The target is UPF0102 protein LY60_00776, from Bacillota.

Target sequence: MDHKNKGYEYEKIAEKYLMENNFIVKHKNFLCRLGEIDIIAEKDGVTHFIEVKGRINTKNGYPREAVTPYKQRRIISAAKYYLMQIGRDDIFCQFDVVEIIKEENSINIVENAFWLSS

Starting nanobody, numbered sequentially along the chain: QVQLQESGGGLVQAGGSLRLSCAASGHTSSIRNIGWFRQAPGKEREFVGAIIWKKGTTSYADSVKDRFTISRDNAKNTVYLEMNNLKPEDTAVYYCAALRDPLRPFDRAGGYDYWGQGTQVTVSS

Computed backbone of the complex, before any changes:
């Protein structure tokens, strides 16, 4: 199976789940020179920077465990750029992972999965 | 450095109201938001709510939504927590905290840089 097709499929599943859970999806595949964010969404006045991770099963660990420090830094850098671009540096935000495990038909949001270290 | 001082705690009967204050001093221009947390005996600190320092946007924990209101007096560098329809389970030491960086978790104690000493709120049944 083409890895790009799997990633696209997981992102579509995540978007649908977020909308069903009262998120407003603002951006998909937000890209800048410093990094990228799979989904930027808002709910209850909080901006969520979301990484989508999917696996067929949990044999090799949970999807949230696969967001490497390098990937985290790229997402955080893209989030900084997004905040600067929209002129908003005084909003609530957080970094989440949407986990998808296909064999279990499970979708979960891991809230505050990572953050900027001091 | 930012210094925070809570006040307004006390004993109140269930169904009653209290207003807590959090007075900020020092480098208050560095504050991005003020958070309120509470800690009941034997439990971990729990997020109550937060307010964005400049804009006044608020976010609340589900358990207190509709009963608690956070506001700010710009002239006094003071944030208020108005608590209504208090229940015995609201009994705790209440802390205010200041967060400087918007990319740190606003709803977790670990995201906060500066803390007050706490004020006791006791709600009798």
């Amino acid at each position: 199976m083409d890895h790009k097709n799997k990633g696209y499929e997981y992102e579509k599943i995540a978007e649908k789940y977020l909308m069903e859970n009262n998120f407003i999806v603002k951006h998909k595949n937000f890209l800048c020179r410093l990094g990228e964010i799979d989904i930027i969404a808002e709910k209850d006045g909080v901006t969520h920077f979301i990484e989508v991770k999917g696996r067929i099963n949990t044999k090799n660990g949970y999807p949230r465990e696969a967001v490497t420090p390098y990937k985290q830094r790229r997402i955080i850098s893209a989030a900084k750029y997004y905040l600067m671009q929209i002129g908003r540096d005084d909003i609530f935000c957080q970094f989440d992972v949407v986990e998808i495990i296909k064999e279990e038909n499970s979708i979960n949001i891991v809230e505050n999965a990572f953050w900027l270290s001091s | 450095q930012v210094q925070l001082q809570e006040s307004g705690g006390g004993l109140v009967q269930a169904g009653g109201s209290l207003r807590l204050s959090c007075a900020a001093s020092g480098h208050t221009s560095s504050i991005r938001n003020i958070g309120w947390f509470r800690q009941a005996p034997g439990k971990e600190r729990e997020f109550v709510g937060a307010i964005i320092w400049k804009k006044g946007t608020t976010s609340y924990a589900d358990s207190v939504k509709d009963r608690f209101t956070i506001s700010r007096d710009n002239a006094k560098n003071t944030v208020y927590l108005e608590m209504n329809n208090l229940k015995p389970e609201d009994t705790a030491v209440y802390y205010c905290a200041a967060l400087r960086d918007p990319l740190r978790p606003f709803d977790r104690a670990g995201g906060y840089d500066y803390w007050g000493q706490g004020t006791q709120v006791t709600v009798s049944s």

Every structure and binding effect here is a computed prediction, not a measurement.

The first design makes K55H in the binder's CDR2, where lysine rests against target D90, and F106V in CDR3, where phenylalanine lies against target V46 and F92. When these edits enter the starting design, predicted binding declines sharply. No reliable pose emerges, though losing a positive charge near an aspartate and shrinking a hydrophobic side chain could both hurt.

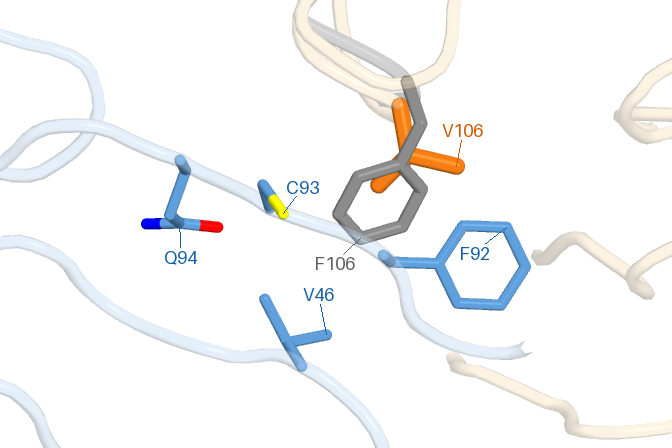
F106V beside target V46 and F92, with the old side chain gray, the new one orange and the target blue. The close-ups each come from a single predicted structure, whose polar contacts are dashed; the text follows the consensus of the predictions, so the two can differ.

Next come A50D and K54E in CDR2. Binder A50 touches target F92, while K54 has no steady partner. The variant looks like a much worse binder than the starting design, and its modelled placement is uncertain. Plausibly, a carboxylate suits F92's ring poorly, and added negative charge repels the target's D89 and D90.

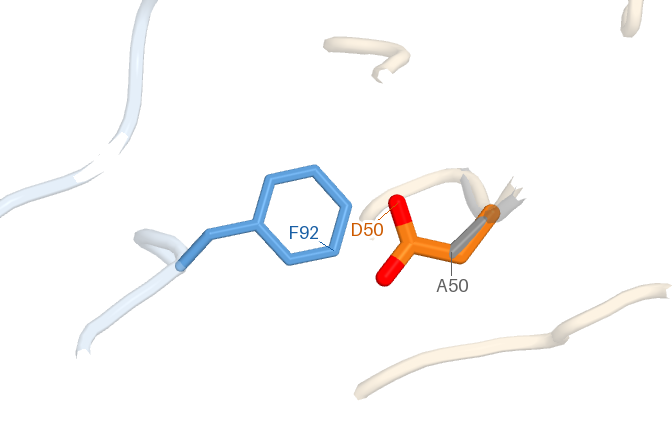
A50D near target F92, laid onto the earlier design's pose.

I52L and K55R alter two CDR2 residues that touch target D90, with I52 also meeting F92. They render the binder more potent in the prediction, making this the current lead. Leucine adds target I91 to its contacts, and arginine reaches target R88 despite their like charges. Broader coverage of this loop may explain the gain.

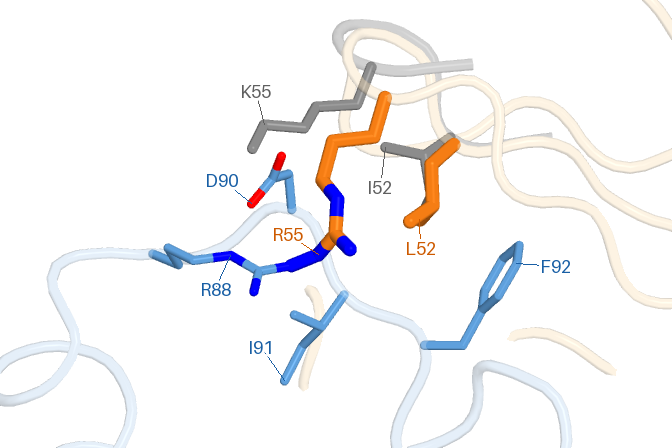
I52L and K55R with target R88, D90, I91 and F92.

L103R and F106M are both in CDR3. The leucine nestles among target A79, K80, L83 and F95, and the phenylalanine covers V46 and F92. With these edits, predicted binding drops steeply and the pose becomes unreliable. Arginine probably fits badly in a greasy patch bordered by lysine, though losing the aromatic ring may also matter.

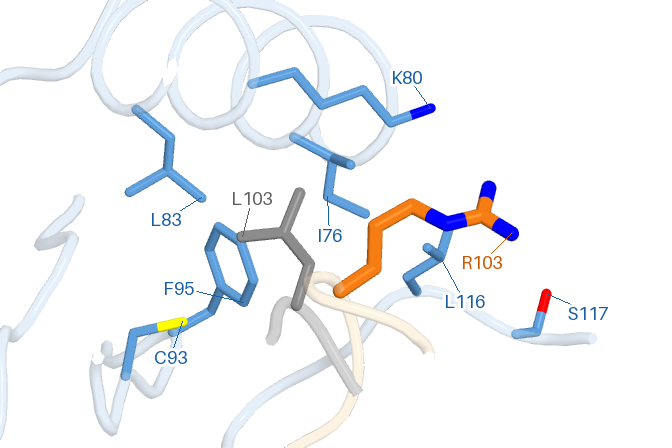
L103R among target K80, L83, F95 and L116, laid onto the earlier design's pose.

R55K replaces the arginine beside target R88 and D90, while P102D replaces a CDR3 proline touching target L83 and D89. The modelled variant looks far weaker than the current lead. Lysine keeps only D90, aspartate finds no steady partner, and binder R32 loses its salt bridge to target D89. An acid so close to D89 is a likely cause.

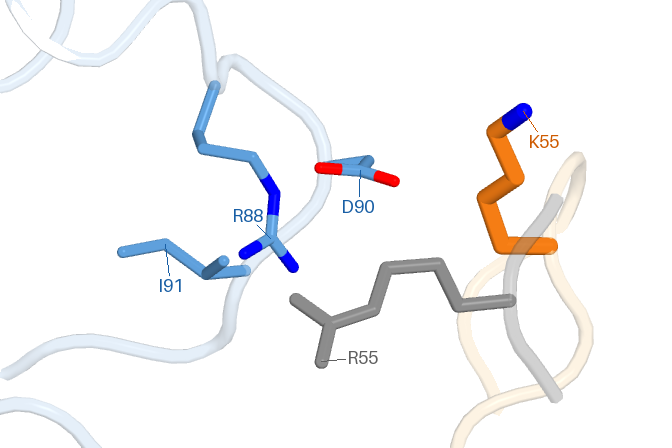
R55K near target R88, D90 and I91.

Another design combines R32K, at that CDR1 salt bridge, with P102I, beside target L83 and D89, and A109P, at a CDR3 position with no steady contact. The trio raises predicted potency and joins the current lead. Lysine keeps the bridge, isoleucine keeps proline's partners, and binder L103 gains a backbone hydrogen bond with target L116. CDR3 may be better seated, but no single edit can take the credit.

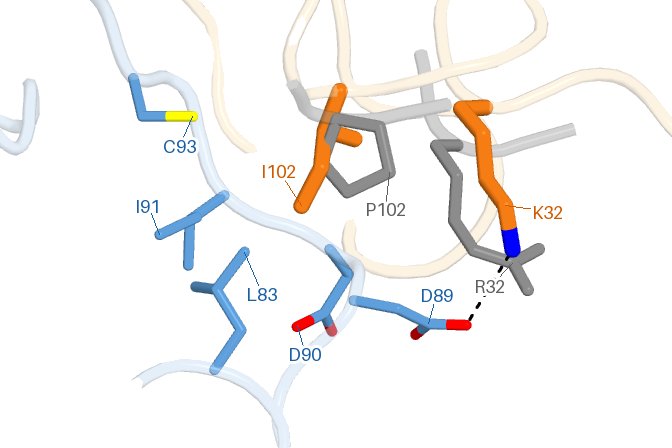
P102I and R32K beside target L83, D89 and I91.

L52Y, R55K and L103M change the leucine on target D90, I91 and F92, the arginine now salt-bridged to D90, and the leucine on K80, L83, F95 and L116. When they enter the current lead, computed binding falls heavily. Tyrosine shifts toward target D89 and off I91 and F92, lysine loses the bridge, and methionine trades L83 for I76. The lost hydrophobic contacts may be the main cost.

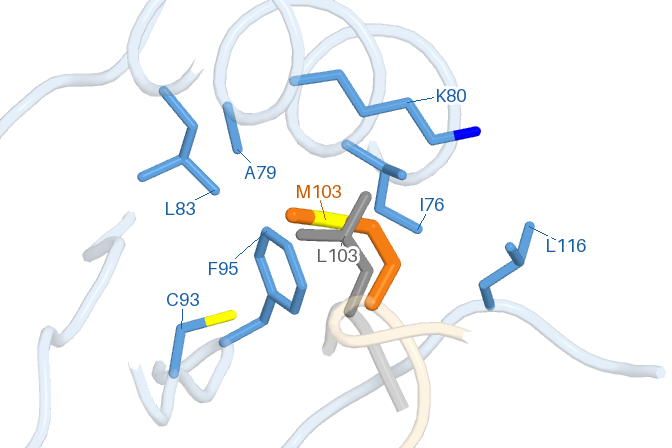
L103M among target I76, K80, L83, F95 and L116.

In CDR3, F106L swaps the ring on target V46 and F92, and R108I swaps an arginine that grazes target N112. The variant is predicted to be a much worse binder. Leucine keeps both partners and isoleucine meets N112 and W115, but binder L103 loses its backbone bond to target L116. Perhaps the loop needs phenylalanine's bulk to stay seated.

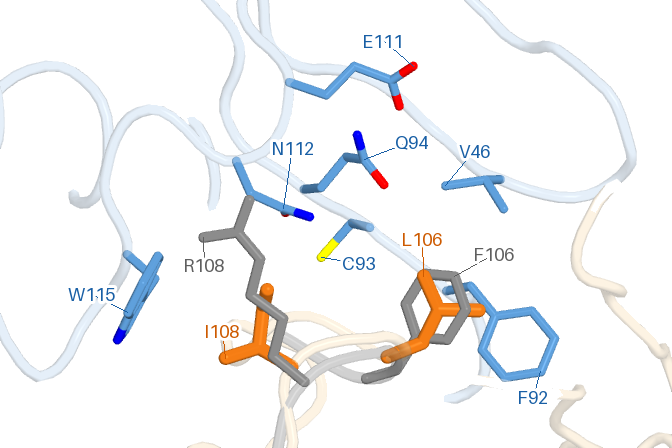
F106L and R108I near target V46, F92, N112 and W115.

L52G and S59R edit two CDR2 residues touching target F92, and L103I edits the leucine between the target's helix and L116. Together they render the binder far less potent in the model. Arginine adds target V46 and a hydrogen bond to D44's backbone, but glycine hardly reaches the loop, and both I102 and I103 of the binder miss target L83. The additions apparently cannot offset the lost packing.

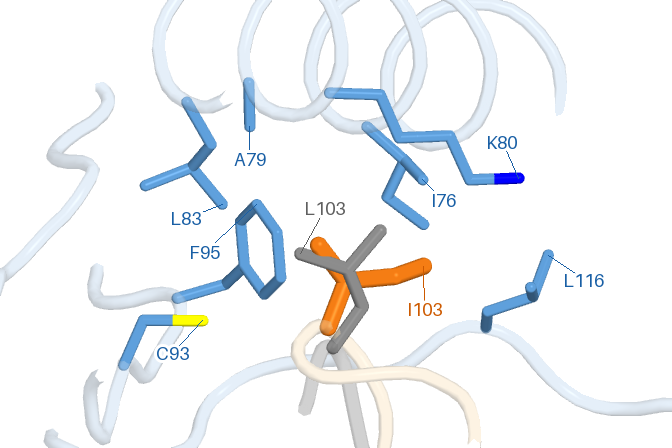
L103I with target I76, K80, L83 and F95.

The next edits are L52F, on target D90 through F92, I102M, on target L83 and D89, and R104K, in CDR3 against target L116. Predicted binding declines greatly. Phenylalanine and methionine keep their predecessors' partners, but lysine only brushes L116, and the backbone bond from binder L103 disappears. CDR3's hold on the target's tail may have loosened.

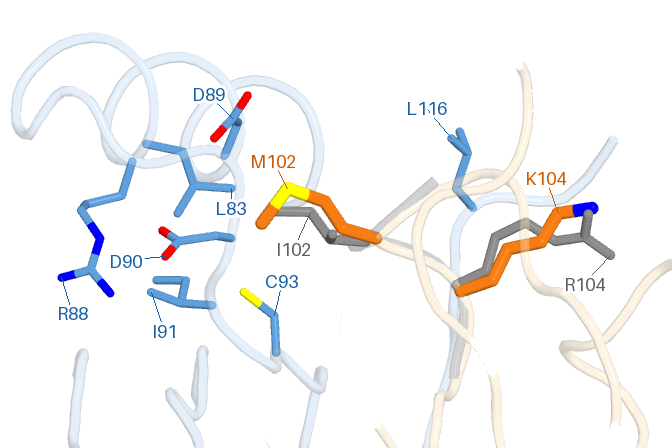
I102M and R104K near target L83, D89, I91 and L116.

R55F and I102Y put rings in place of the arginine bridging to target D90 and the isoleucine touching L83 and D89. This variant looks much weaker than the current lead in the prediction. Both rings make contact, but the salt bridge goes, and binder L103 loses target F95 and L116. Tyrosine's bulk may dislodge its neighbor.

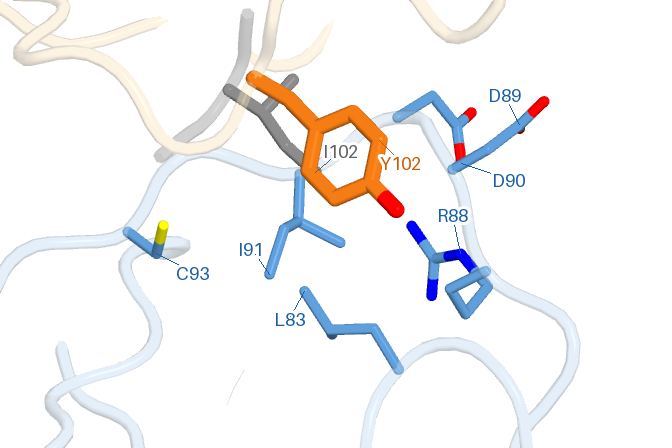
I102Y beside target L83, D89 and I91.

L52Y returns with S59M, again changing two CDR2 residues on target F92. The pair is expected to make the binder far less potent. Tyrosine keeps leucine's partners and hydrogen-bonds to target I91's backbone, while methionine adds G45 and V46. These contacts do not explain the loss, although every design with a ring at 52 has fared badly.

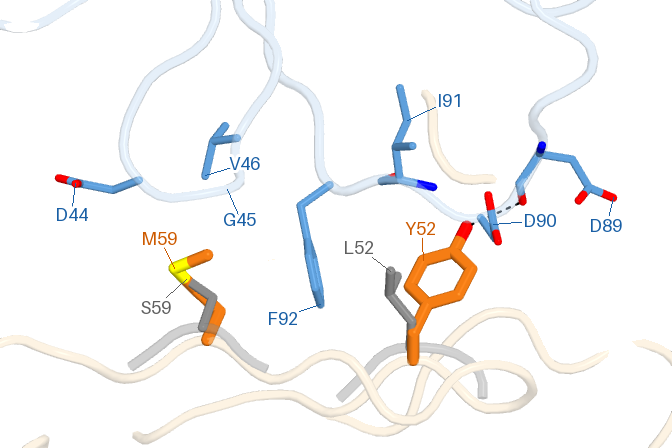
L52Y and S59M with target G45, V46, I91 and F92.

P105V and D107E replace a CDR3 proline lying on target W115 and an aspartate hydrogen-bonded to target N112. When they are introduced, predicted binding declines. Both contacts survive, so the cause is unclear, though giving up proline's rigidity could leave the loop less well shaped.

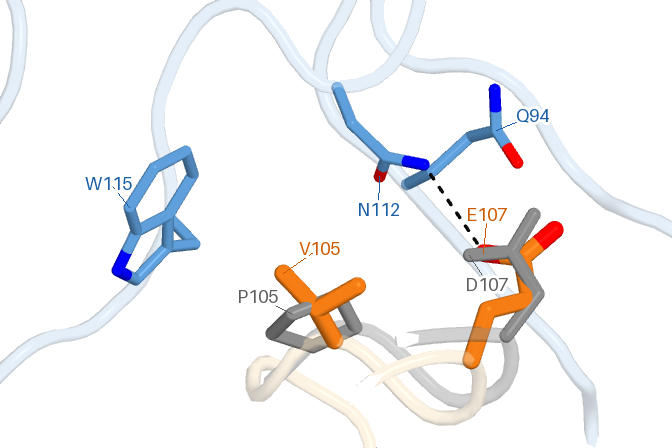
P105V and D107E beside target Q94, N112 and W115.

D107N changes that same aspartate, and G110E changes a CDR3 glycine with no steady contact. The variant looks like a better binder in the model and becomes the current lead. Asparagine hydrogen-bonds to target Q94 as well as N112, probably because its amide can both donate and accept. Binder E110 and R108 also settle against target W115, so either edit may contribute.

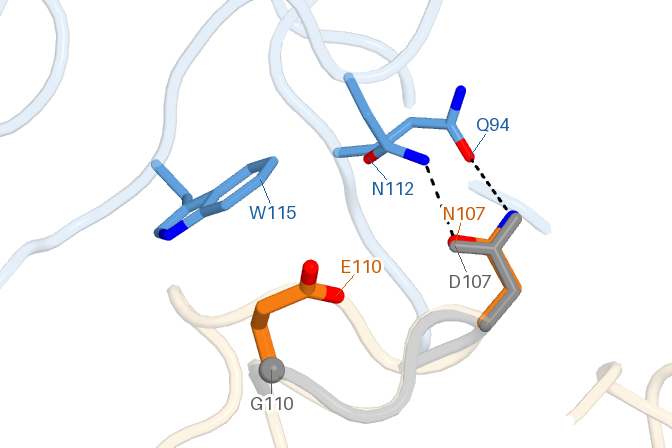
D107N and G110E with target Q94, N112 and W115.

L52I and R55K restore the original CDR2 residues, replacing the leucine on target D90 through F92 and the arginine beside R88 and D90. They render the binder neither more nor less potent in the prediction, and the current lead stays. Isoleucine keeps leucine's partners, and lysine keeps the D90 bridge. The earlier pair seems to matter little in this background.

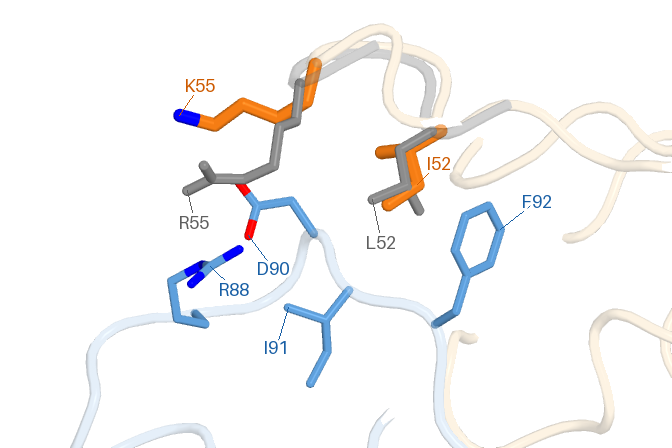
L52I and R55K near target R88, D90, I91 and F92.

The best design carries R32K, I52L, K55R, P102I, D107N, A109P and G110E. It has a confidently modelled interface and is predicted to bind far better than the start.

Its sequence: QVQLQESGGGLVQAGGSLRLSCAASGHTSSIKNIGWFRQAPGKEREFVGAILWKRGTTSYADSVKDRFTISRDNAKNTVYLEMNNLKPEDTAVYYCAALRDILRPFNRPEGYDYWGQGTQVTVSS

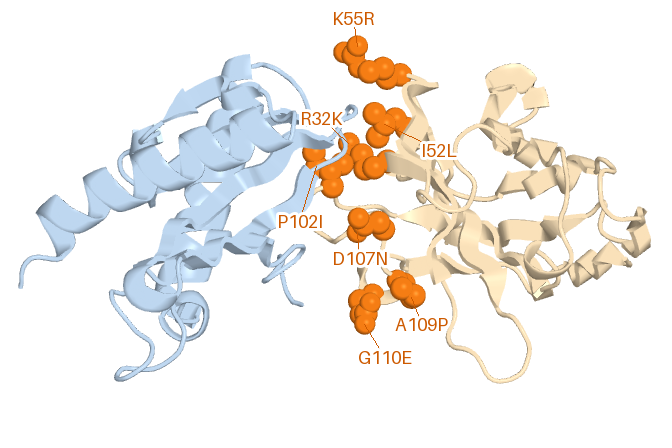
The final complex, with the target pale blue, the binder pale orange and side chains that differ from the start as orange spheres.

The predictions favor a binder that meets the target's D89 and D90 with positive side chains at 32 and 55, and surrounds target F92 with leucine or isoleucine at 52, phenylalanine at 106 and small residues at 50 and 59. They favor isoleucine at 102 against target L83, and leucine at 103 between L83, F95 and L116, with its backbone bond intact. Asparagine at 107 suits target Q94 and N112, while binder P105, R108 and E110 cover W115. Most edits were tried in groups, so the warnings are tentative: avoid charges at 50, 102 and 103, rings at 52, 55 and 102, glycine at 52, and substitutes for L103 or F106.